Editing a nanobody against a Lactobacillus DUF1659 protein

The target, a DUF1659 domain-containing protein from Lactobacillus: MKILSAFTGRKMTVSYMVDGEEKKKSFSLAHVKQDASYENIYTVAQALGSLVNGTVVGTQVSDTNIIDADGE

The starting binder, a nanobody of 124 residues: EVQLVESGGGVVQPGRSLRLSCAASGFTFSNYGMHWVRQAPGKGLEWIGNILAVGLTFYNPSLKSLVTISRDDSTNTLYLQMNSLRAEDTAIYYCARDSPDHISIGGVSEDAYWGKGTLVTVSS

Co-folded model of the target and the binder:
Amino acid sequence: MKILSAFTGRKMTVSYMVDGEEKKKSFSLAHVKQDASYENIYTVAQALGSLVNGTVVGTQVSDTNIIDADGE
Amino acid sequence: EVQLVESGGGVVQPGRSLRLSCAASGFTFSNYGMHWVRQAPGKGLEWIGNILAVGLTFYNPSLKSLVTISRDDSTNTLYLQMNSLRAEDTAIYYCARDSPDHISIGGVSEDAYWGKGTLVTVSS
């Protein structure tokens, strides 16, 4: 049995803290290109943190793939 | 209790413009990012765009030239302006609110809160 896979999407999630608040907050951004470099992703994460006056404490990338058996 | 009620849908002729409203209650509207999403008959959900609490907007690139999202925090109302409507714009249009302490861009998170939807039919 042959297993096939296809990339269906990449999402990035940025965790940040706002001064004076103890609760961690997050941004997520869908439709990140599969070939986006981690350097670019990190730069975008820092920019998003600045947009909300937050200090970035984590950057995460999640990829989704569909897997299926070959129809034979 | 959180409520989102869409309105302004109906039958409209091709080429016309339409503005949809989403009335929000039960939460501090000005603290949340808000989204518009649509679902055409027999199709999956299509994200239209969102507007952050600070007012910055993001749009689905395929729809960017046709739609404008705005918010009025004094009336707790989210708006979707649609121009040059075509038959393919026939859909149920939903507003959605981000989950607490989260901002989603490019799509609506699984735990977002959704309105009931309003039907827009573009037909001659």

All complexes here were modelled, and all binding outcomes were predicted rather than measured. Residues are numbered sequentially along each chain, not by an antibody scheme.

The site centred on a target strand running from Lys25 to Ala30. The binder's CDR3 loop lay alongside it, with Asp101, Ile103 and Ile105 making backbone hydrogen bonds to the target at Ser26, Ser28 and Ala30. Both isoleucines rested against target Phe27, while the intervening His102 and Ser104 met the target's serines. From CDR2, binder Leu56 reached Leu51 on a target helix. Each trial began from the best design so far, called the template.

1. With histidine 102 to phenylalanine and serine 104 to aspartate, predicted affinity fell sharply. His102 had hydrogen bonded to target Ser26 and Ser28, and Ser104 to Ser28, but the variant had no reliable placement. Phenylalanine cannot make such side-chain bonds and aspartate adds a charge, so either edit could have been responsible.

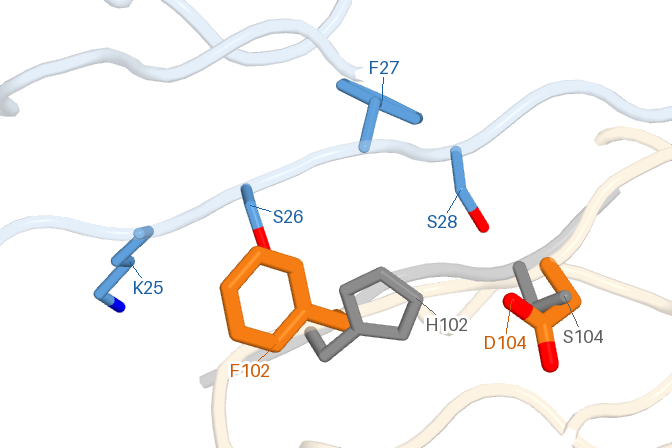
Histidine 102 to phenylalanine and serine 104 to aspartate, overlaid on the template's pose near target Ser26 and Ser28, with old side chains gray, new ones orange and target residues blue. In every panel, a dashed line is a polar contact in that particular model; the text counts only contacts that most of the models share.

2. Predicted binding went down with isoleucine 103 to threonine. The backbone bonds to target Ser26 and Ser28 survived, but the contact with target Phe27 disappeared. Threonine, shorter and more polar, probably covered that aromatic ring less well.

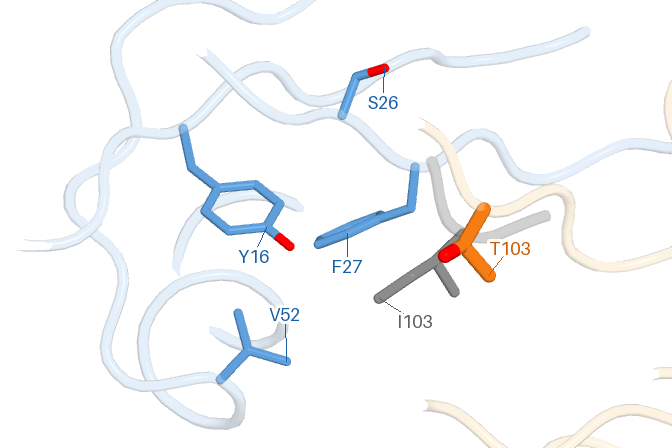
Isoleucine 103 to threonine, with target Tyr16, Phe27 and Val52.

3. For histidine 102 to aspartate with isoleucine 103 to phenylalanine, binding was expected to be weaker than the template's. The original pair had gripped the target from Ser26 to Ser28, whereas the new pair's position was uncertain. The added charge and the bulkier ring were both plausible causes.

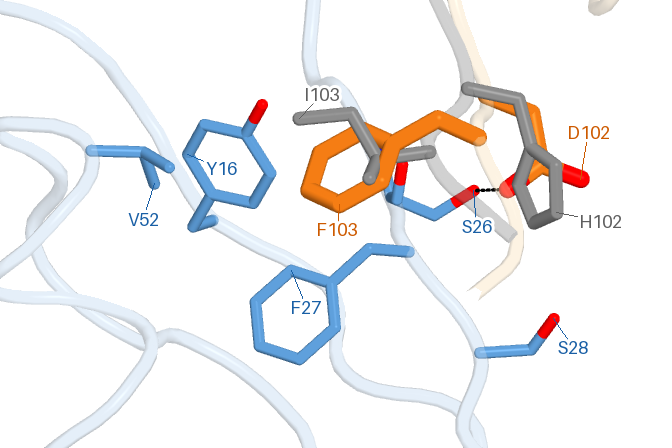
Histidine 102 to aspartate and isoleucine 103 to phenylalanine, with target Ser26, Phe27 and Ser28.

4. The aspartate 101 to tryptophan variant was modelled as binding less tightly than the template. The backbone bond to target Ser26 remained, but a salt bridge to target Lys23 became simple packing, and contact with target Lys25 was lost. Binder His102 gained target Phe27, while binder Ile105 left that ring and Leu56 left target Leu51. The large indole apparently did not repay the lost charge pair and packing.

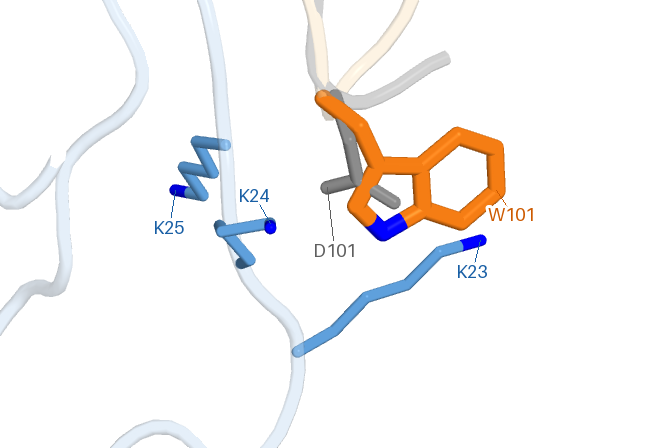
Aspartate 101 to tryptophan, with target Lys23, Lys24 and Lys25.

5. When the binder carried glycine 106 to asparagine and valine 108 to proline, its computed affinity dropped steeply. Gly106 had made a backbone hydrogen bond to target His31, and Val108 had no lasting target contact. No dependable pose emerged. Losing a flexible glycine and adding a rigid proline can each restrict a loop, and this trial could not separate them.

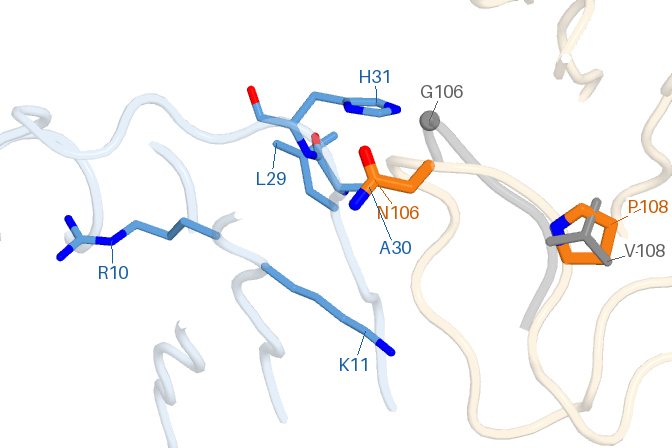
Glycine 106 to asparagine and valine 108 to proline, overlaid on the template's pose near target Leu29, Ala30 and His31.

6. Predicted binding went far down with isoleucine 105 to leucine. Ile105 had sat against target Phe27 and Leu29 while its backbone bonded to Ser28 and Ala30, but the leucine variant could not be placed with confidence. The two side chains match in size and differ in branching, which suggested that shape mattered here.

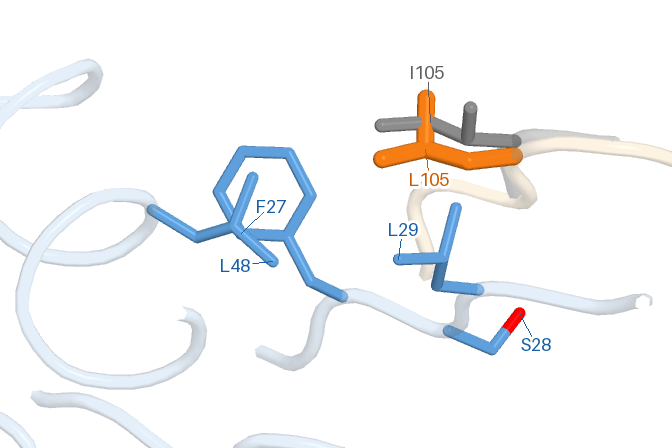
Isoleucine 105 to leucine, overlaid on the template's pose near target Phe27, Leu29 and Leu48.

7. For isoleucine 105 to histidine, expected binding was much weaker than the template's. The variant's contacts were unresolved. A flat, polar ring was probably a poor replacement for a branched hydrocarbon against the target's nonpolar Phe27 and Leu29.

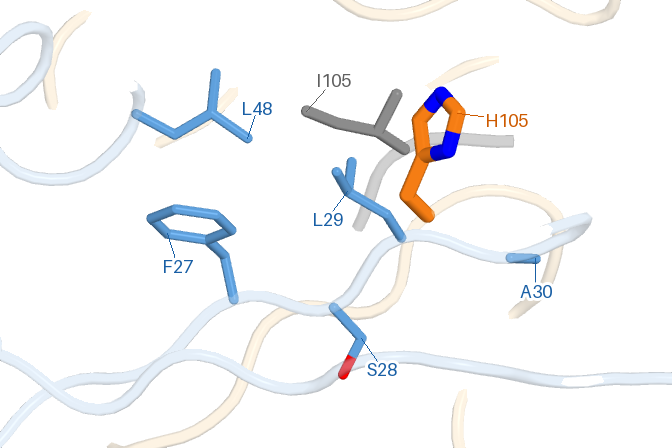
Isoleucine 105 to histidine, with target Phe27, Leu29 and Leu48.

8. The variant with histidine 102 to glutamine and isoleucine 103 to glutamine was predicted to bind about as tightly as the template. Gln102 still lay against target Ser26 and Ser28, though it hydrogen bonded only to Ser26. Gln103 kept the backbone bonds and the contact with target Phe27, perhaps through its methylene groups. That ring also gained binder Leu52 and lost Ile105. Neither edit was kept.

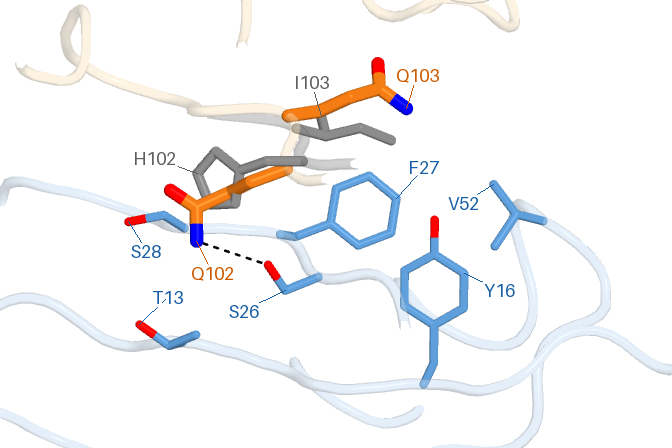
Histidine 102 and isoleucine 103 each to glutamine, with target Ser26, Phe27 and Ser28.

9. With serine 104 to threonine, predicted affinity fell a long way. Ser104 had hydrogen bonded to target Ser28, and although threonine retains a hydroxyl, the variant found no convincing fit. Its extra methyl group may have crowded the interface or disturbed the loop.

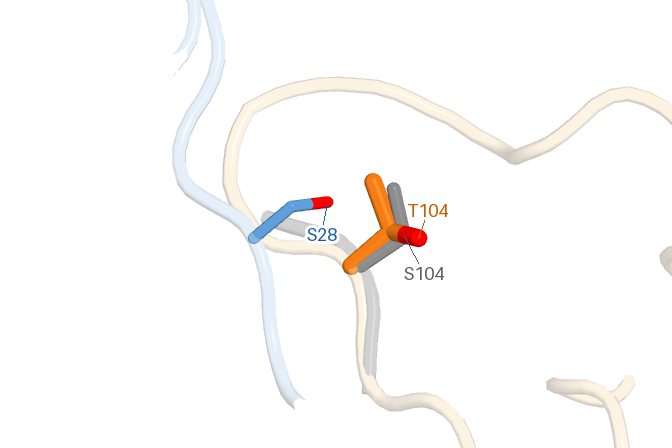
Serine 104 to threonine, with target Ser28.

10. Computed binding went up with alanine 53 to proline and glycine 106 to asparagine. Binder position 53, in CDR2, had no stable target contact before or after. Asn106 only brushed target Ala30 and His31, giving up glycine's bond to His31, while binder His102 gained contact with target Phe27. Proline may have steadied CDR2, but the contacts did not show which edit helped. Both entered the template. Asn106 was evidently tolerable here, hinting that Pro108 had been the difficulty in trial 5.

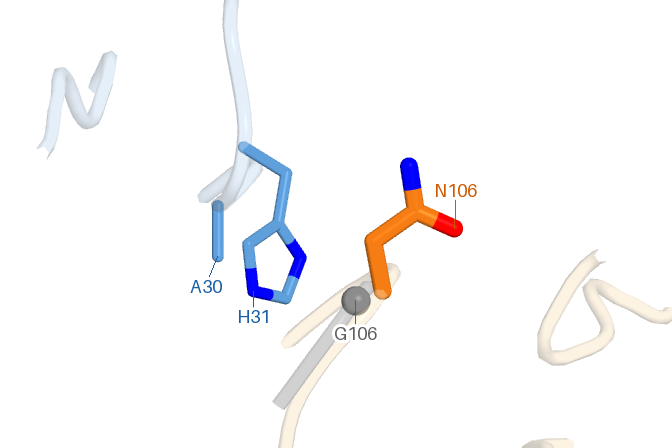
Glycine 106 to asparagine, with target Ala30 and His31.

11. For serine 104 to valine with isoleucine 105 to valine, binding was expected to be far weaker than the new template's. In that template, Ser104 grazed target Ser28, and Ile105 made its backbone bonds and pressed against target Leu29. The variant had no trustworthy pose. Extra bulk at 104, shorter reach at 105, or both could have hurt.

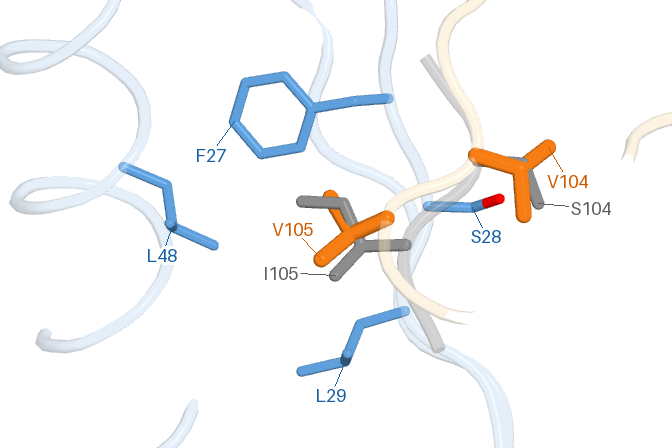
Serine 104 and isoleucine 105 each to valine, with target Phe27, Ser28 and Leu29.

12. The binder with leucine 52 to isoleucine and phenylalanine 58 to lysine was modelled as binding much less tightly than the template. These CDR2 residues had lightly touched target Val52 and Leu48, respectively, and the variant could not be reliably positioned. Such faint contacts did not explain so large a loss, though a charge near the nonpolar helix surface may have contributed.

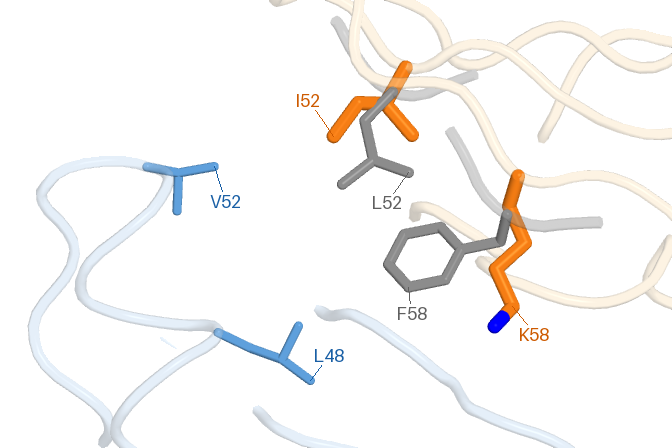
Binder leucine 52 to isoleucine and phenylalanine 58 to lysine, with target Leu48 and Val52.

13. When the binder carried histidine 102 to asparagine, its predicted affinity fell. Asparagine preserved the hydrogen bonds to target Ser26 and Ser28 but lost histidine's packing against them and Phe27. Hydrogen bonding alone seemed insufficient without a side chain large enough to lie across the strand.

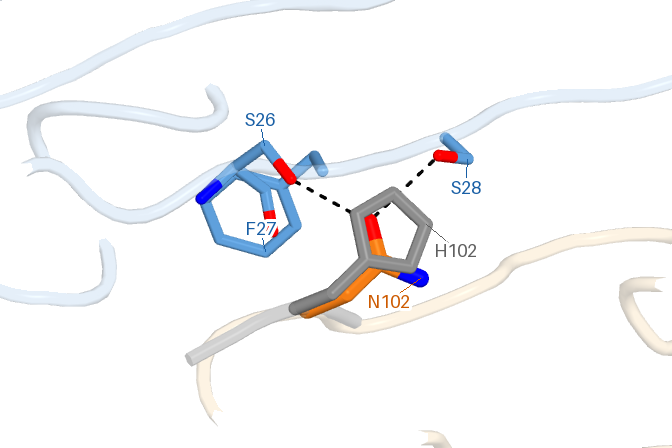
Histidine 102 to asparagine, with target Ser26, Phe27 and Ser28.

14. Predicted binding went up with isoleucine 103 to leucine. Leucine kept the backbone bonds to target Ser26 and Ser28 and the contact with Phe27, and binder Ile105 gained packing against target Ser28. Moving the branch away from the backbone may have let the loop settle more snugly. This edit joined Pro53 and Asn106 in the template.

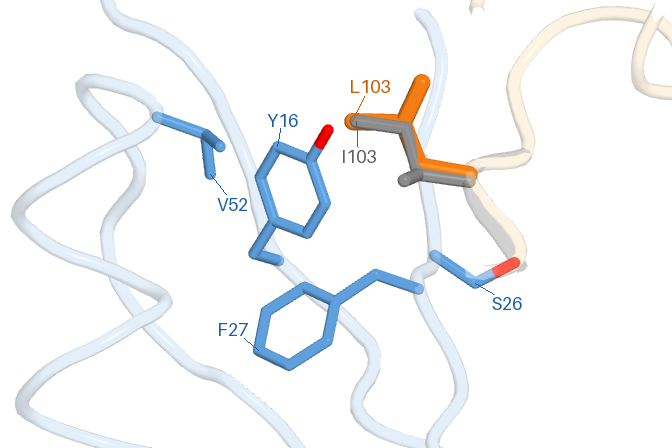
Isoleucine 103 to leucine, with target Tyr16, Phe27 and Val52.

15. For leucine 56 to glycine with histidine 102 to phenylalanine, expected binding was far weaker than the template's. No clear binding mode remained. Glycine removed the side chain that met target Leu51, and phenylalanine removed the polar atoms that bonded to the target's serines, so neither edit could be singled out.

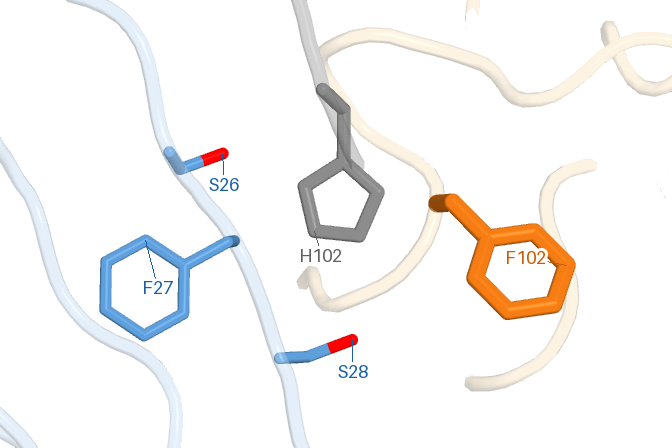
Histidine 102 to phenylalanine, overlaid on the template's pose near target Ser26, Phe27 and Ser28.

16. The serine 104 to phenylalanine variant was predicted to bind far less tightly than the template. Serine had made only glancing contact with target Ser28, yet replacing it left the pose in doubt. Together with the threonine result, this pointed to a need for a small residue.

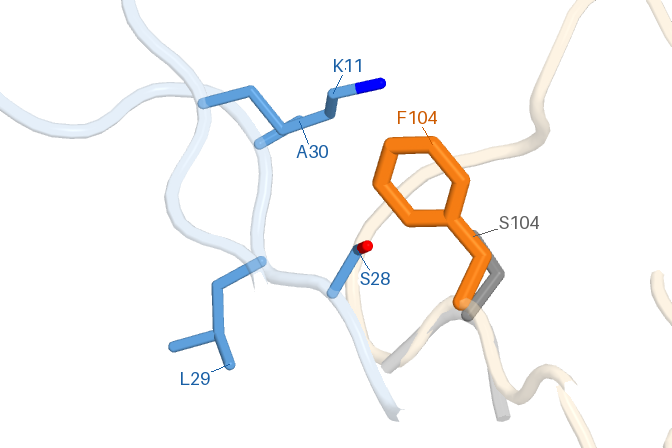
Serine 104 to phenylalanine, with target Lys11, Ser28 and Ala30.

17. With phenylalanine 58 to valine and serine 104 to leucine, computed affinity fell heavily. Leu104 lay against target Ser28, binder Ile105 lost its packing there, and position 58 lost its slight touch on target Leu48. Binder Val54 gained contact with target Leu51. Leucine may have nudged its neighbour aside, although the CDR2 edit could also have been costly.

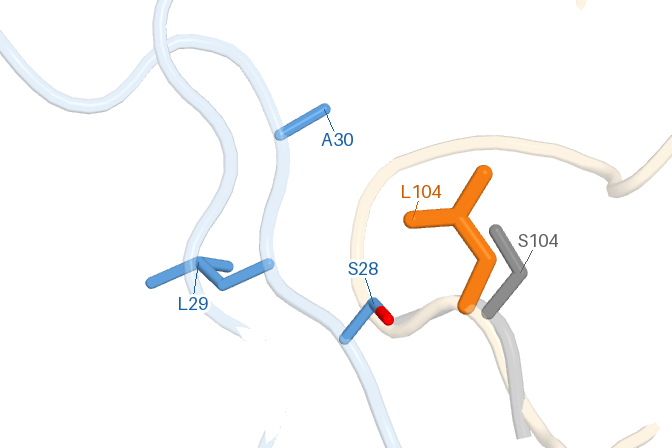
Serine 104 to leucine, with target Ser28, Leu29 and Ala30.

18. Predicted binding went down sharply with histidine 102 to glutamate. Histidine had covered target Ser26, Phe27 and Ser28, whereas the variant gave no credible arrangement. Similarly sized glutamine had been tolerated in trial 8, albeit with another edit and an earlier template, so the negative charge was a likely cause.

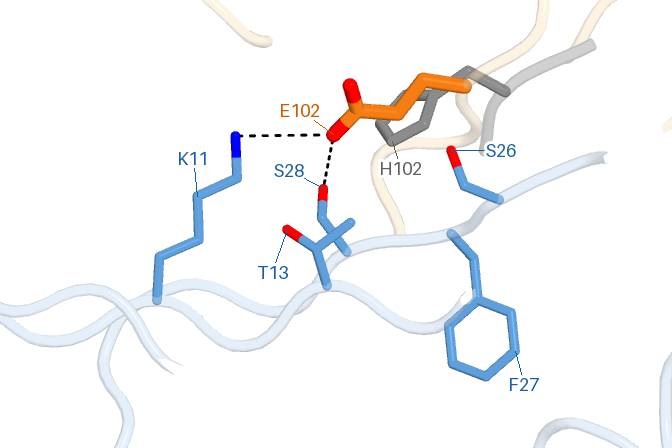
Histidine 102 to glutamate, with target Ser26, Phe27 and Ser28.

The best design came from trial 14 and carried alanine 53 to proline, isoleucine 103 to leucine and glycine 106 to asparagine. Its predicted binding was far stronger than the starting design's, and its interface was modelled with confidence. In that model, binder Asn106 rested against target Ala30 and hydrogen bonded to its backbone. Binder Asp101 kept its backbone bond to target Ser26 but no longer showed the salt bridge.

The final sequence: EVQLVESGGGVVQPGRSLRLSCAASGFTFSNYGMHWVRQAPGKGLEWIGNILPVGLTFYNPSLKSLVTISRDDSTNTLYLQMNSLRAEDTAIYYCARDSPDHLSINGVSEDAYWGKGTLVTVSS

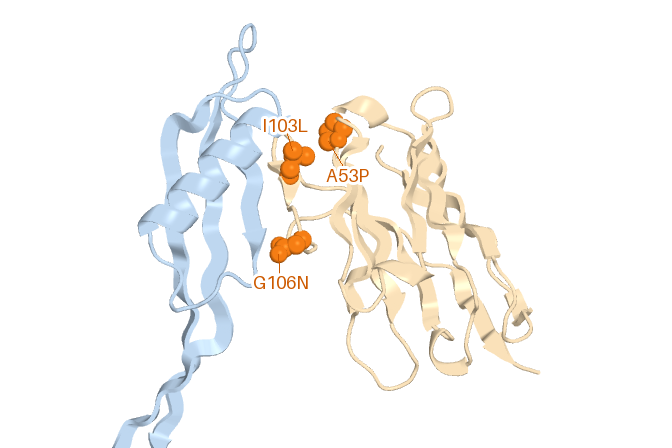
The whole final complex, with the target pale blue, the binder pale orange and side chains that differ from the start as orange spheres.

Against this target, the predictions favored a CDR3 that paired its backbone with the strand around Ser26 and Ser28 and presented alternating polar and nonpolar side chains. Binder position 102 suited histidine, which could both hydrogen bond and pack, and position 103 needed enough reach to meet target Phe27, with leucine doing best. They favored a small serine at 104 and isoleucine at 105, against target Phe27 and Leu29. Around this core, the best binder kept Asp101 and the nonpolar contact from Leu56 to target Leu51, and benefited from Pro53 and Asn106 as a pair.

The predictions argued against tryptophan at 101, shorter or acidic residues at 102, threonine at 103, anything tried that was larger than serine at 104, and even conservative swaps at 105. Proline at 108 and replacements at binder positions 52, 56 and 58 also warranted caution, though each was tested only alongside another edit.